Designing a minibinder for a hemerythrin-like protein

The starting design is a helical minibinder of 69 residues that lays its second and third helices against the target, a hemerythrin-like domain-containing protein from Geobacteraceae. All structures and effects here are computed: a model's prediction, with no experiment behind it, decides each outcome.

Target sequence: MSIEWNDTFIVGIDELDQQHRSIVEHFTTFSQAVQDGSGKEILAEMAAFLADYAQLHFVTEERYMQMYDYPRIEEQRREHEDFTRDARELRNRIDEEGASRELAVALTGKMVRWVIQHIRNHDRAMAIYVKERMAASK

Starting binder sequence: SEEERRELIRAVRREIRRLRNPPPDETPAARIEREFLIRLGRRILKEVREEGPRPLAARKLLGILRKFR

A model of the two together, with the target as the first chain:
């Protein structure tokens, strides 16, 4: 299962669009590696990277939300915390049980749901608000 | 084949060397990507040396290393 980047993911803030594109492209790469039967250690490294990159992305989003006083920032933070917790739990399972196809499928599923829901529903709404504030402050 | 295996090892090592030389204005996002790609390259080398290649998967992963510059 894979997602291809397309214009429906664009929210209109360049830094976020670049990071969103990178996330989608990395997820596609991970899905291909799972389908091709890559070794457990490679899957473990890719899983760790996706968690680290998502964390960086959340910091970036929260900076924009704070800078422009986005009213639903706590809702976004809660979603970011939920994802971070899920990613940590998966990494812990990988460390305890070793990487496996079952864990790779579980991680892929979480990332698909996260990418679609977060970008389309939460980041888009936030970007609309932020862009209006950016235009007003000129 | 053994020749294909040796060529793959050389190509991966070349990309790891390139990745260890980041540009001076590297962003934090780019650094995370670069560090991951170095670790990925090391894992590819380990698998190719120890377990024999899955040439299609290893070539696709090498392509990933080459895309992220």
């Amino acid at each position: 299962m894979s997602i291809e980047w397309n214009d429906t993911f664009i929210v209109g803030i360049d830094e976020l669009d670049q990071q969103h594109r990178s996330i989608v492209e990395h997820f596609t790469t991970f899905s291909q590696a799972v389908q091709d039967g890559s070794g457990k250690e490679i899957l473990a490294e890719m899983a760790a990277f996706l968690a680290d990159y998502a964390q960086l992305h959340f910091v970036t989003e929260e900076r924009y939300m704070q800078m422009y006083d986005y009213p639903r920032i706590e809702e976004q933070r809660r979603e970011h915390e939920d994802f971070t917790r899920d990613a940590r739990e998966l990494r812990n399972r990988i460390d305890e049980e070793g990487a496996s196809r079952e864990l790779a499928v579980a991680l892929t599923g979480k990332m698909v749901r996260w990418v679609i829901q977060h970008i389309r529903n939460h980041d888009r709404a936030m970007a609309i608000y932020v862009k209006e504030r950016m235009a007003a402050s000129k | 084949s053994e020749e294909e295996r040796r060529e793959l090892i050389r190509a991966v090592r070349r990309e790891i060397r390139r990745l260890r030389n980041p540009p001076p204005d590297e962003t934090p996002a780019a650094r995370i990507e670069r560090e991951f790609l170095i670790r990925l390259g090391r894992r590819i080398l380990k698998e190719v040396r120890e377990e024999g290649p899955r040439p299609l998967a290893a070539r696709k992963l090498l392509g990933i290393l080459r895309k992220f510059r």

Binder helix 2 makes most of the contacts. Its A29, I32 and F36 cover a largely hydrophobic target patch that includes M46, F49, Y53 and L56. Binder E33 hydrogen-bonds to target H26, and binder R39 and R43 form salt bridges with target E45. From helix 3, K60 pairs with target D36, while L61 and I64 rest on target I42 and T29.

Each variant is made from, and compared with, the incumbent, meaning the best design so far. Substitutions always refer to the binder.

1. What happens with F36L in helix 2 and L61E in helix 3? Result: Predicted binding is weaker. In the incumbent, F36 lies against target E45, M46 and F49, and L61 against target I42. The variant cannot be placed reliably on the target. Shrinking one hydrophobic side chain and charging another could each be costly, and this pair does not separate them.

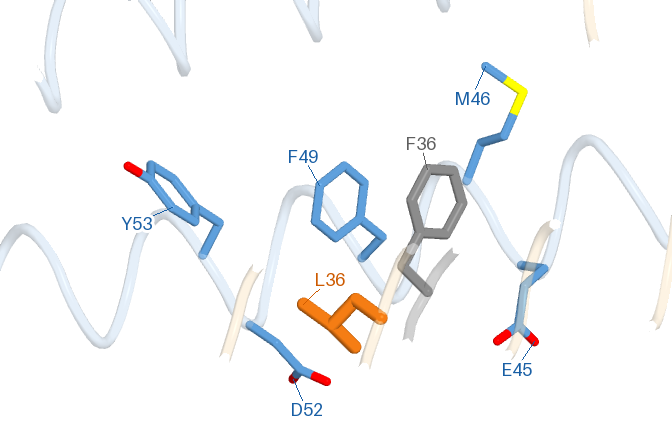
F36L beside target E45, M46, F49 and Y53, with the old side chain gray, the new one orange and target residues blue. The close-ups each come from a single predicted structure, whose polar contacts are dashed; some don't hold up in repeat predictions, and the text doesn't count them.

2. How do R39Y and R43S, a helical turn apart, fare together? Result: The predicted effect is strongly negative. Both arginines form salt bridges with target E45, and neither replacement carries a charge. The model finds no convincing pose, plausibly because this acidic part of the target loses both partners.

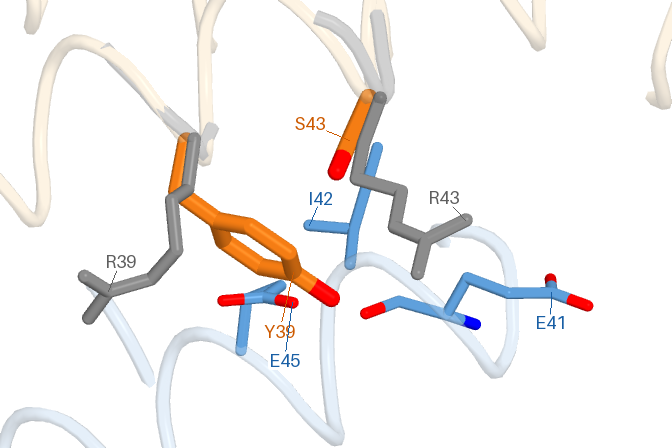
R39Y and R43S, laid onto the incumbent's pose, near target E41, I42 and E45.

3. What does R39Y do alone? Result: It is predicted to diminish binding, and the pose is again uncertain. Tyrosine cannot replace the salt bridge to target E45. The loss is smaller than in variant 2, suggesting that R43S adds damage of its own there.

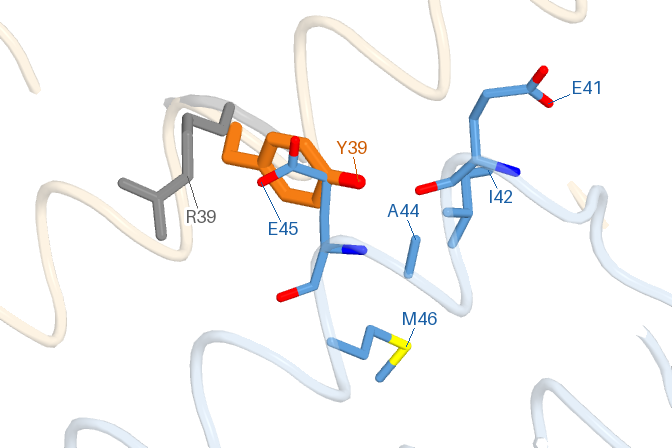
R39Y, laid onto the incumbent's pose, near target E41, I42 and E45.

4. What is the effect of A29K in helix 2? Result: This substitution is expected to hurt. A29 sits against target Y53, and with lysine no dependable pose emerges. A positive charge may suit this largely nonpolar spot poorly.

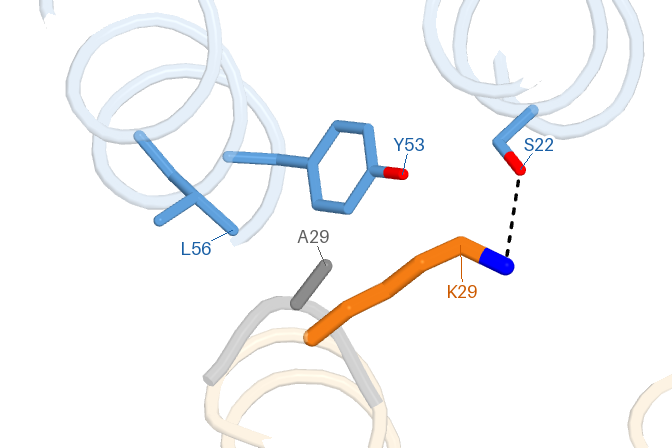
A29K near target S22, Y53 and L56.

5. How does E33M, also in helix 2, compare? Result: Predicted binding is about the same, so the incumbent stays. Methionine gives up the hydrogen bond to target H26 and leans on target F49 and Y53 instead. The new hydrophobic contact appears to offset the lost polar one.

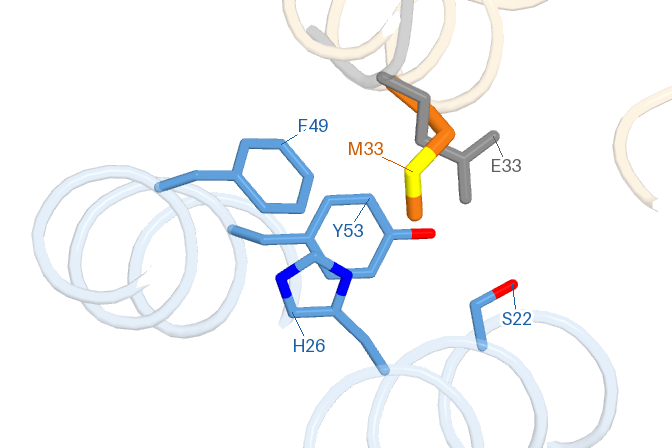
E33M among target S22, H26, F49 and Y53.

6. What follows from two tyrosines, F36Y and K60Y? Result: The predicted effect is negative, with no trustworthy pose. The first adds a hydroxyl to the ring facing target M46 and F49, and the second removes the charge that pairs with target D36. Either could be responsible.

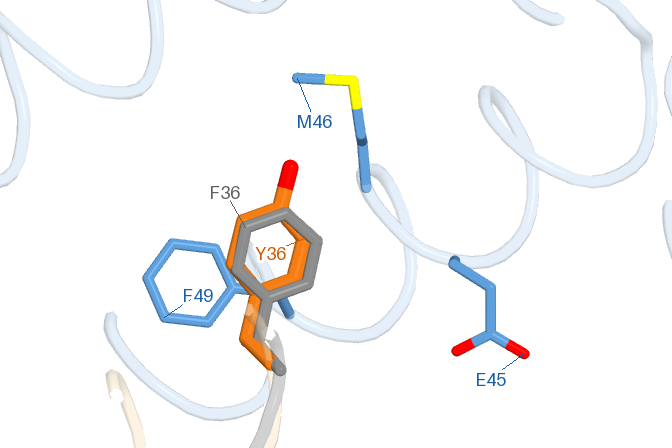
F36Y, laid onto the incumbent's pose, with target E45, M46 and F49.

7. What does A30R do in helix 2? Result: It is predicted to boost binding greatly, and this variant becomes the incumbent. Alanine has no consistent target contact, and arginine only grazes target Q18. Farther away, binder L40 gains contact with target M46 and binder R43 a salt bridge with target E41, while binder F68 leaves target H26. The helix may settle better overall, since the local contact hardly explains so large a gain.

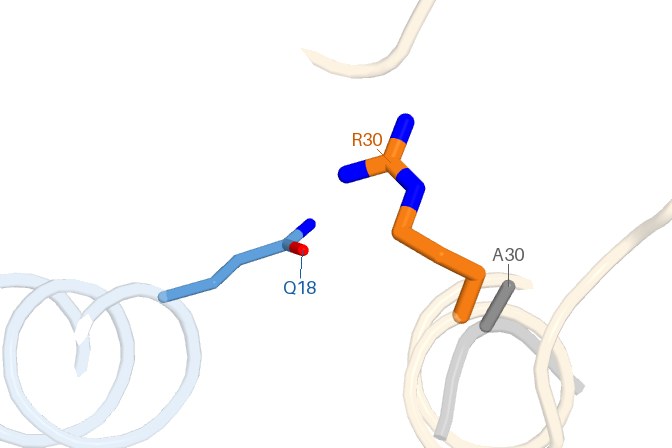
A30R next to target Q18.

8. What happens when R30K changes that new arginine? Result: Predicted binding is much weaker. Lysine loses the light touch on target Q18, and the L40 and R43 contacts just gained also disappear. Positive charge alone is evidently not enough; arginine's longer reach or flat guanidinium group may matter.

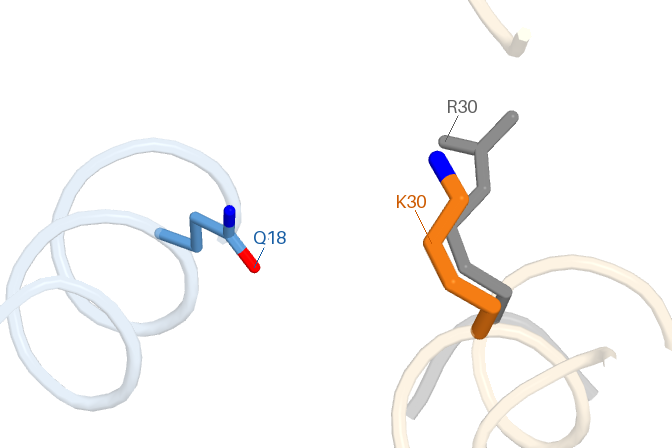
R30K next to target Q18.

9. How do R39P and I44V fare in helix 2? Result: The pair is expected to hurt badly, and the model cannot settle on a pose. Proline removes the salt bridge to target E45 and tends to break helices. That makes it the likelier cause, since I44 only brushes target I42, though neither substitution is tested alone.

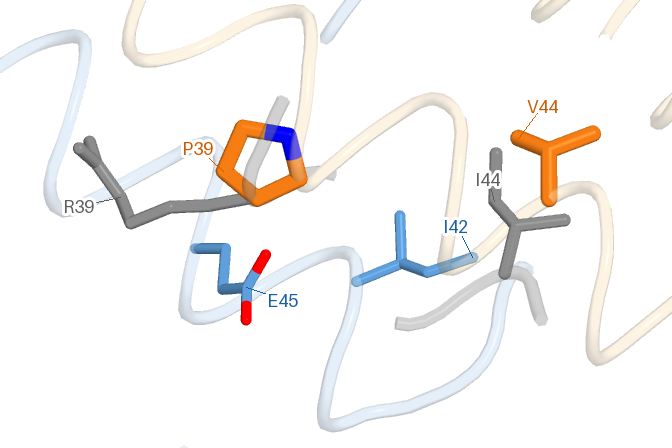
R39P and I44V near target I42 and E45.

10. What about A29S with E33D? Result: The predicted effect is strongly negative, leaving the pose unresolved. In the incumbent, A29 touches target Y53, and E33 hydrogen-bonds to target H26 while lying against F49 and Y53. Aspartate keeps the charge but may be too short for those contacts, and both replacements favor helices less.

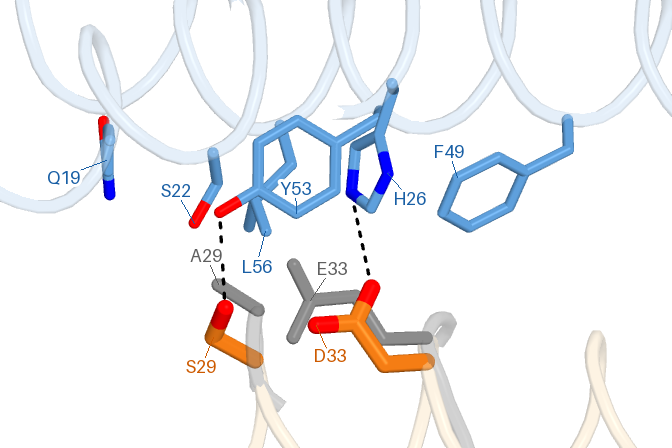
A29S and E33D near target H26, F49 and Y53.

11. What comes of E47F, late in helix 2? Result: It is predicted to diminish binding. Glutamate rests on target I42, whereas phenylalanine lies against target E41. Binder E33 and L40 also lose contact with target F49 and M46, respectively. The ring may nudge the helix off the hydrophobic patch, despite a few new contacts elsewhere.

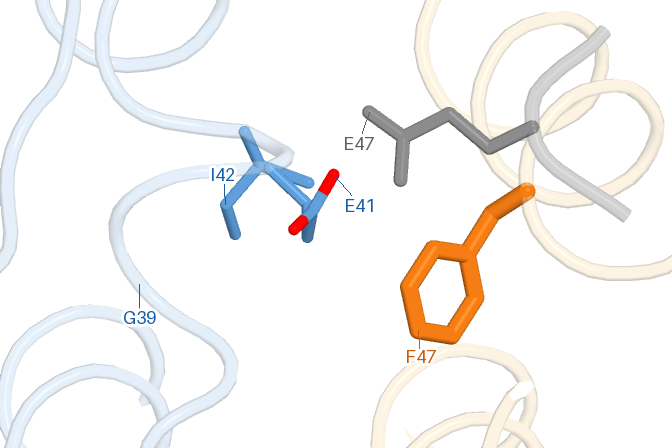
E47F near target G39, E41 and I42.

12. How does A29S fare alongside P28D? Result: Predicted binding is essentially unchanged, and neither substitution is kept. Aspartate, like proline, only skims target L56, while serine touches target Y53 and L56. Serine's tolerance here points to E33D as the likelier problem in variant 10.

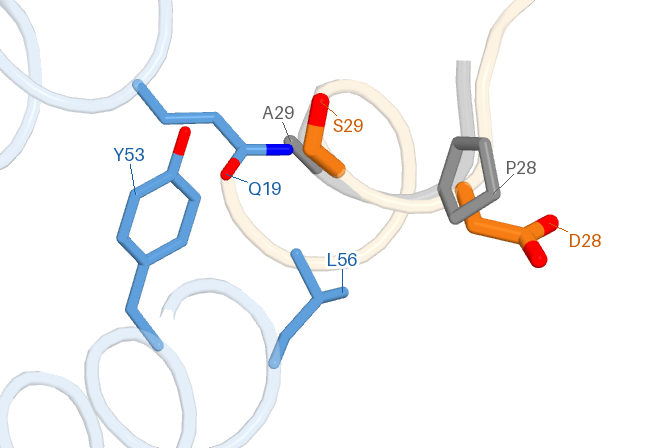
P28D and A29S near target Q19, Y53 and L56.

13. What do I32R in helix 2 and I64A in helix 3 do together? Result: Predicted binding is stronger, and both pass into the new incumbent. R32 keeps the contact with target L56 but gives up F49, and A64 still touches target T29. Binder E33 gains a hydrogen bond to target Y53, and binder L61 reaches target M46. The helices may seat more snugly, but neither substitution can be credited alone.

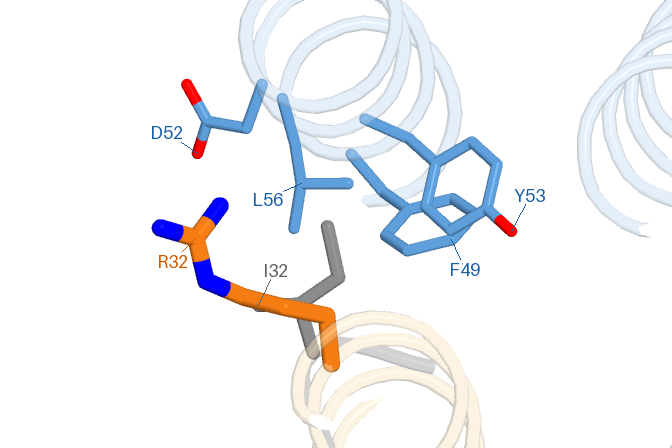
I32R near target F49, D52, Y53 and L56.

14. What is the outcome of A29Y with I44F? Result: Together they are predicted to diminish binding sharply. Y29 keeps alanine's contacts with target Q19, Y53 and L56, adds H57, and hydrogen-bonds to Y53 and the Q19 backbone. F44 presses on target I42, which isoleucine only brushes. However, binder L61 loses target I42 and binder K60 loses its salt bridge to target D36, so the added bulk may displace helix 3.

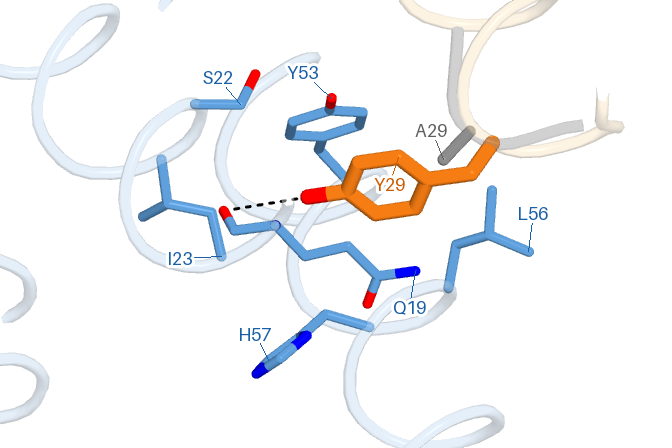
A29Y among target Q19, Y53, L56 and H57.

15. And A29Y with K46R? Result: The predicted effect is neutral, so the incumbent stands. Y29 again adds contact with target H57, but R46 lacks lysine's salt bridge to target E41, and binder E33 loses a hydrogen bond to target S22. Gains and losses may cancel. Since tyrosine can fit at 29, I44F is the main suspect in variant 14.

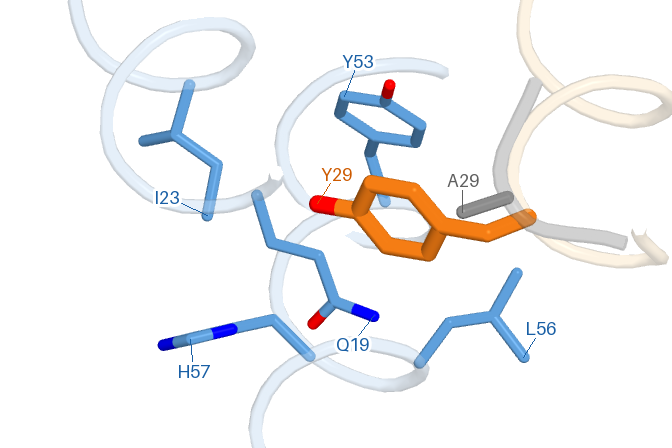
A29Y among target Q19, Y53, L56 and H57.

16. What happens with A29R and F36I? Result: Predicted binding is far weaker, and no reliable pose is found. Arginine brings a positive charge beside target Y53 and L56, as lysine does in variant 4, and isoleucine removes the ring covering target M46 and F49. Both could contribute.

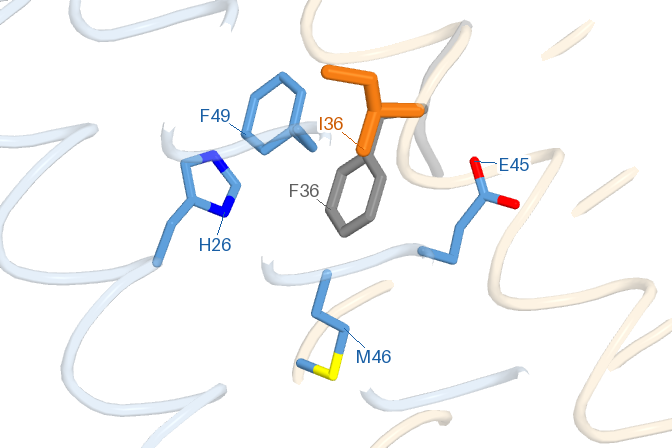
F36I, laid onto the incumbent's pose, with target H26, E45, M46 and F49.

17. How does E33D fare with E47P? Result: This pair is expected to hurt severely, and its placement is uncertain. In the incumbent, E33 hydrogen-bonds to target S22, H26 and Y53, and E47 to the backbone of target G39. Aspartate may fall short of its partners, while proline cannot make the E47 bond and may distort the helix.

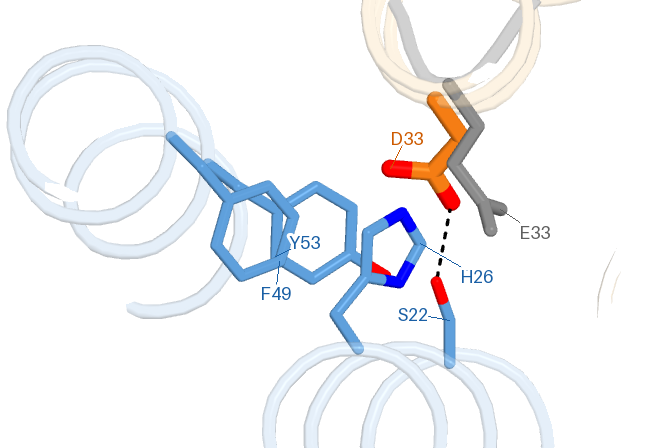
E33D near target S22, H26, F49 and Y53.

18. What does K60N do in helix 3? Result: The predicted effect is negative. Lysine touches target Q32 and forms a salt bridge with target D36, whereas asparagine offers only a hydrogen bond to D36. Binder E33 also loses its bond to target Y53, and binder L40 its contact with target M46. The shorter, neutral side chain seems a poorer anchor here.

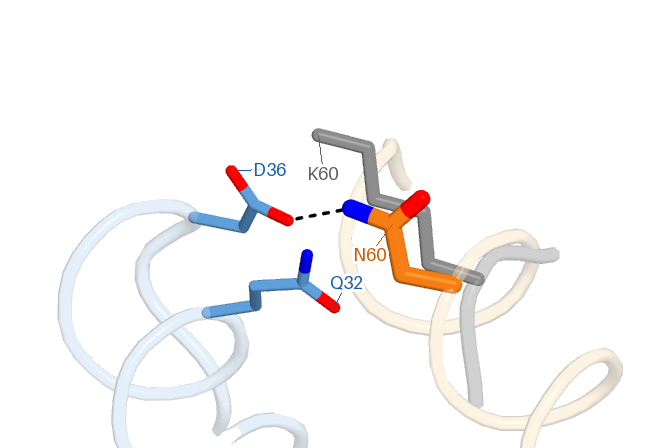
K60N beside target Q32 and D36.

19. What happens when K60N comes with R43L? Result: The combination is predicted to boost binding, and both substitutions are kept. N60 again hydrogen-bonds to target D36. L43 gives up salt bridges with target E41 and E45 but nestles against both and against I42. Because K60N alone is unfavorable, the gain points to R43L, whose hydrophobic packing may outweigh the lost charge. It comes even though binder R54 moves near the like charge of target R101.

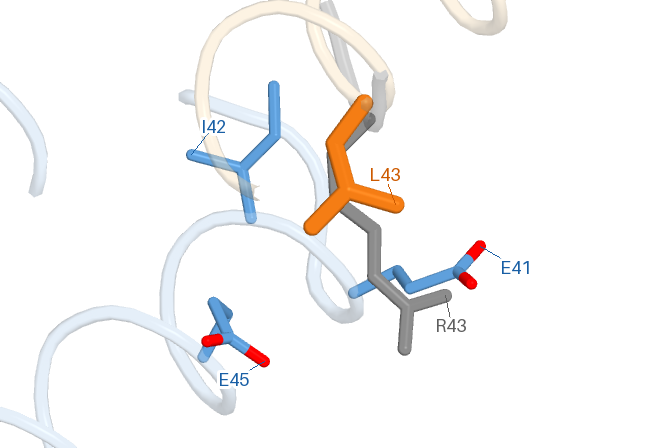
R43L against target E41, I42 and E45.

Variant 19 is the best design overall, carrying A30R, I32R, R43L, K60N and I64A. Its predicted binding is much stronger than that of the starting design, and its interface is modelled with confidence.

Final binder sequence: SEEERRELIRAVRREIRRLRNPPPDETPARRREREFLIRLGRLILKEVREEGPRPLAARNLLGALRKFR

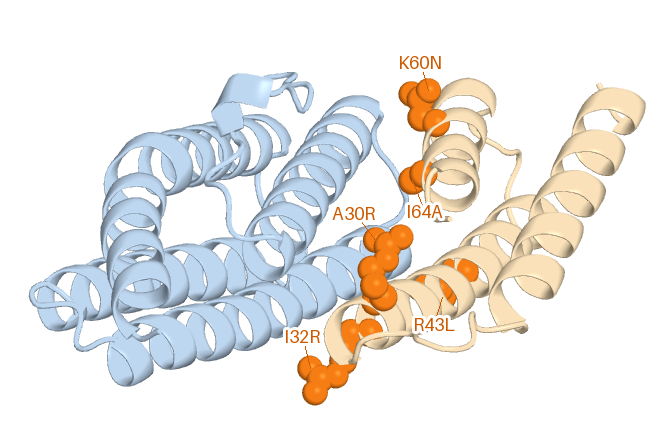
The final complex, with the target pale blue, the binder pale orange and the side chains that differ from the start as orange spheres.

What does this target want from a binder? The predictions favor hydrophobic cover for target I42, M46 and F49, supplied by binder F36, L40, L43 and L61. Every variant that replaces F36 does worse, although each also changes another position. At binder position 33 they favor a long side chain, with glutamate hydrogen-bonding to target Q18, S22, H26 and Y53 in the final design; methionine is tolerated in the starting background. They favor arginine at 30, near target Q18, and at 39, paired with target E45. R32 and A64 are supported only as a pair.

Toward the edge of the site, the predictions favor E47 against target G39 and I42, and a polar partner for target D36 at binder position 60, where asparagine comes out ahead only alongside L43. Position 29 accepts alanine and, in paired substitutions, serine or tyrosine. The predictions argue against lysine at 29 or 30, tyrosine at 39 and phenylalanine at 47. Less certainly, since they appear only in pairs, they disfavor arginine at 29, aspartate at 33, serine at 43, phenylalanine at 44 and proline at 39 or 47.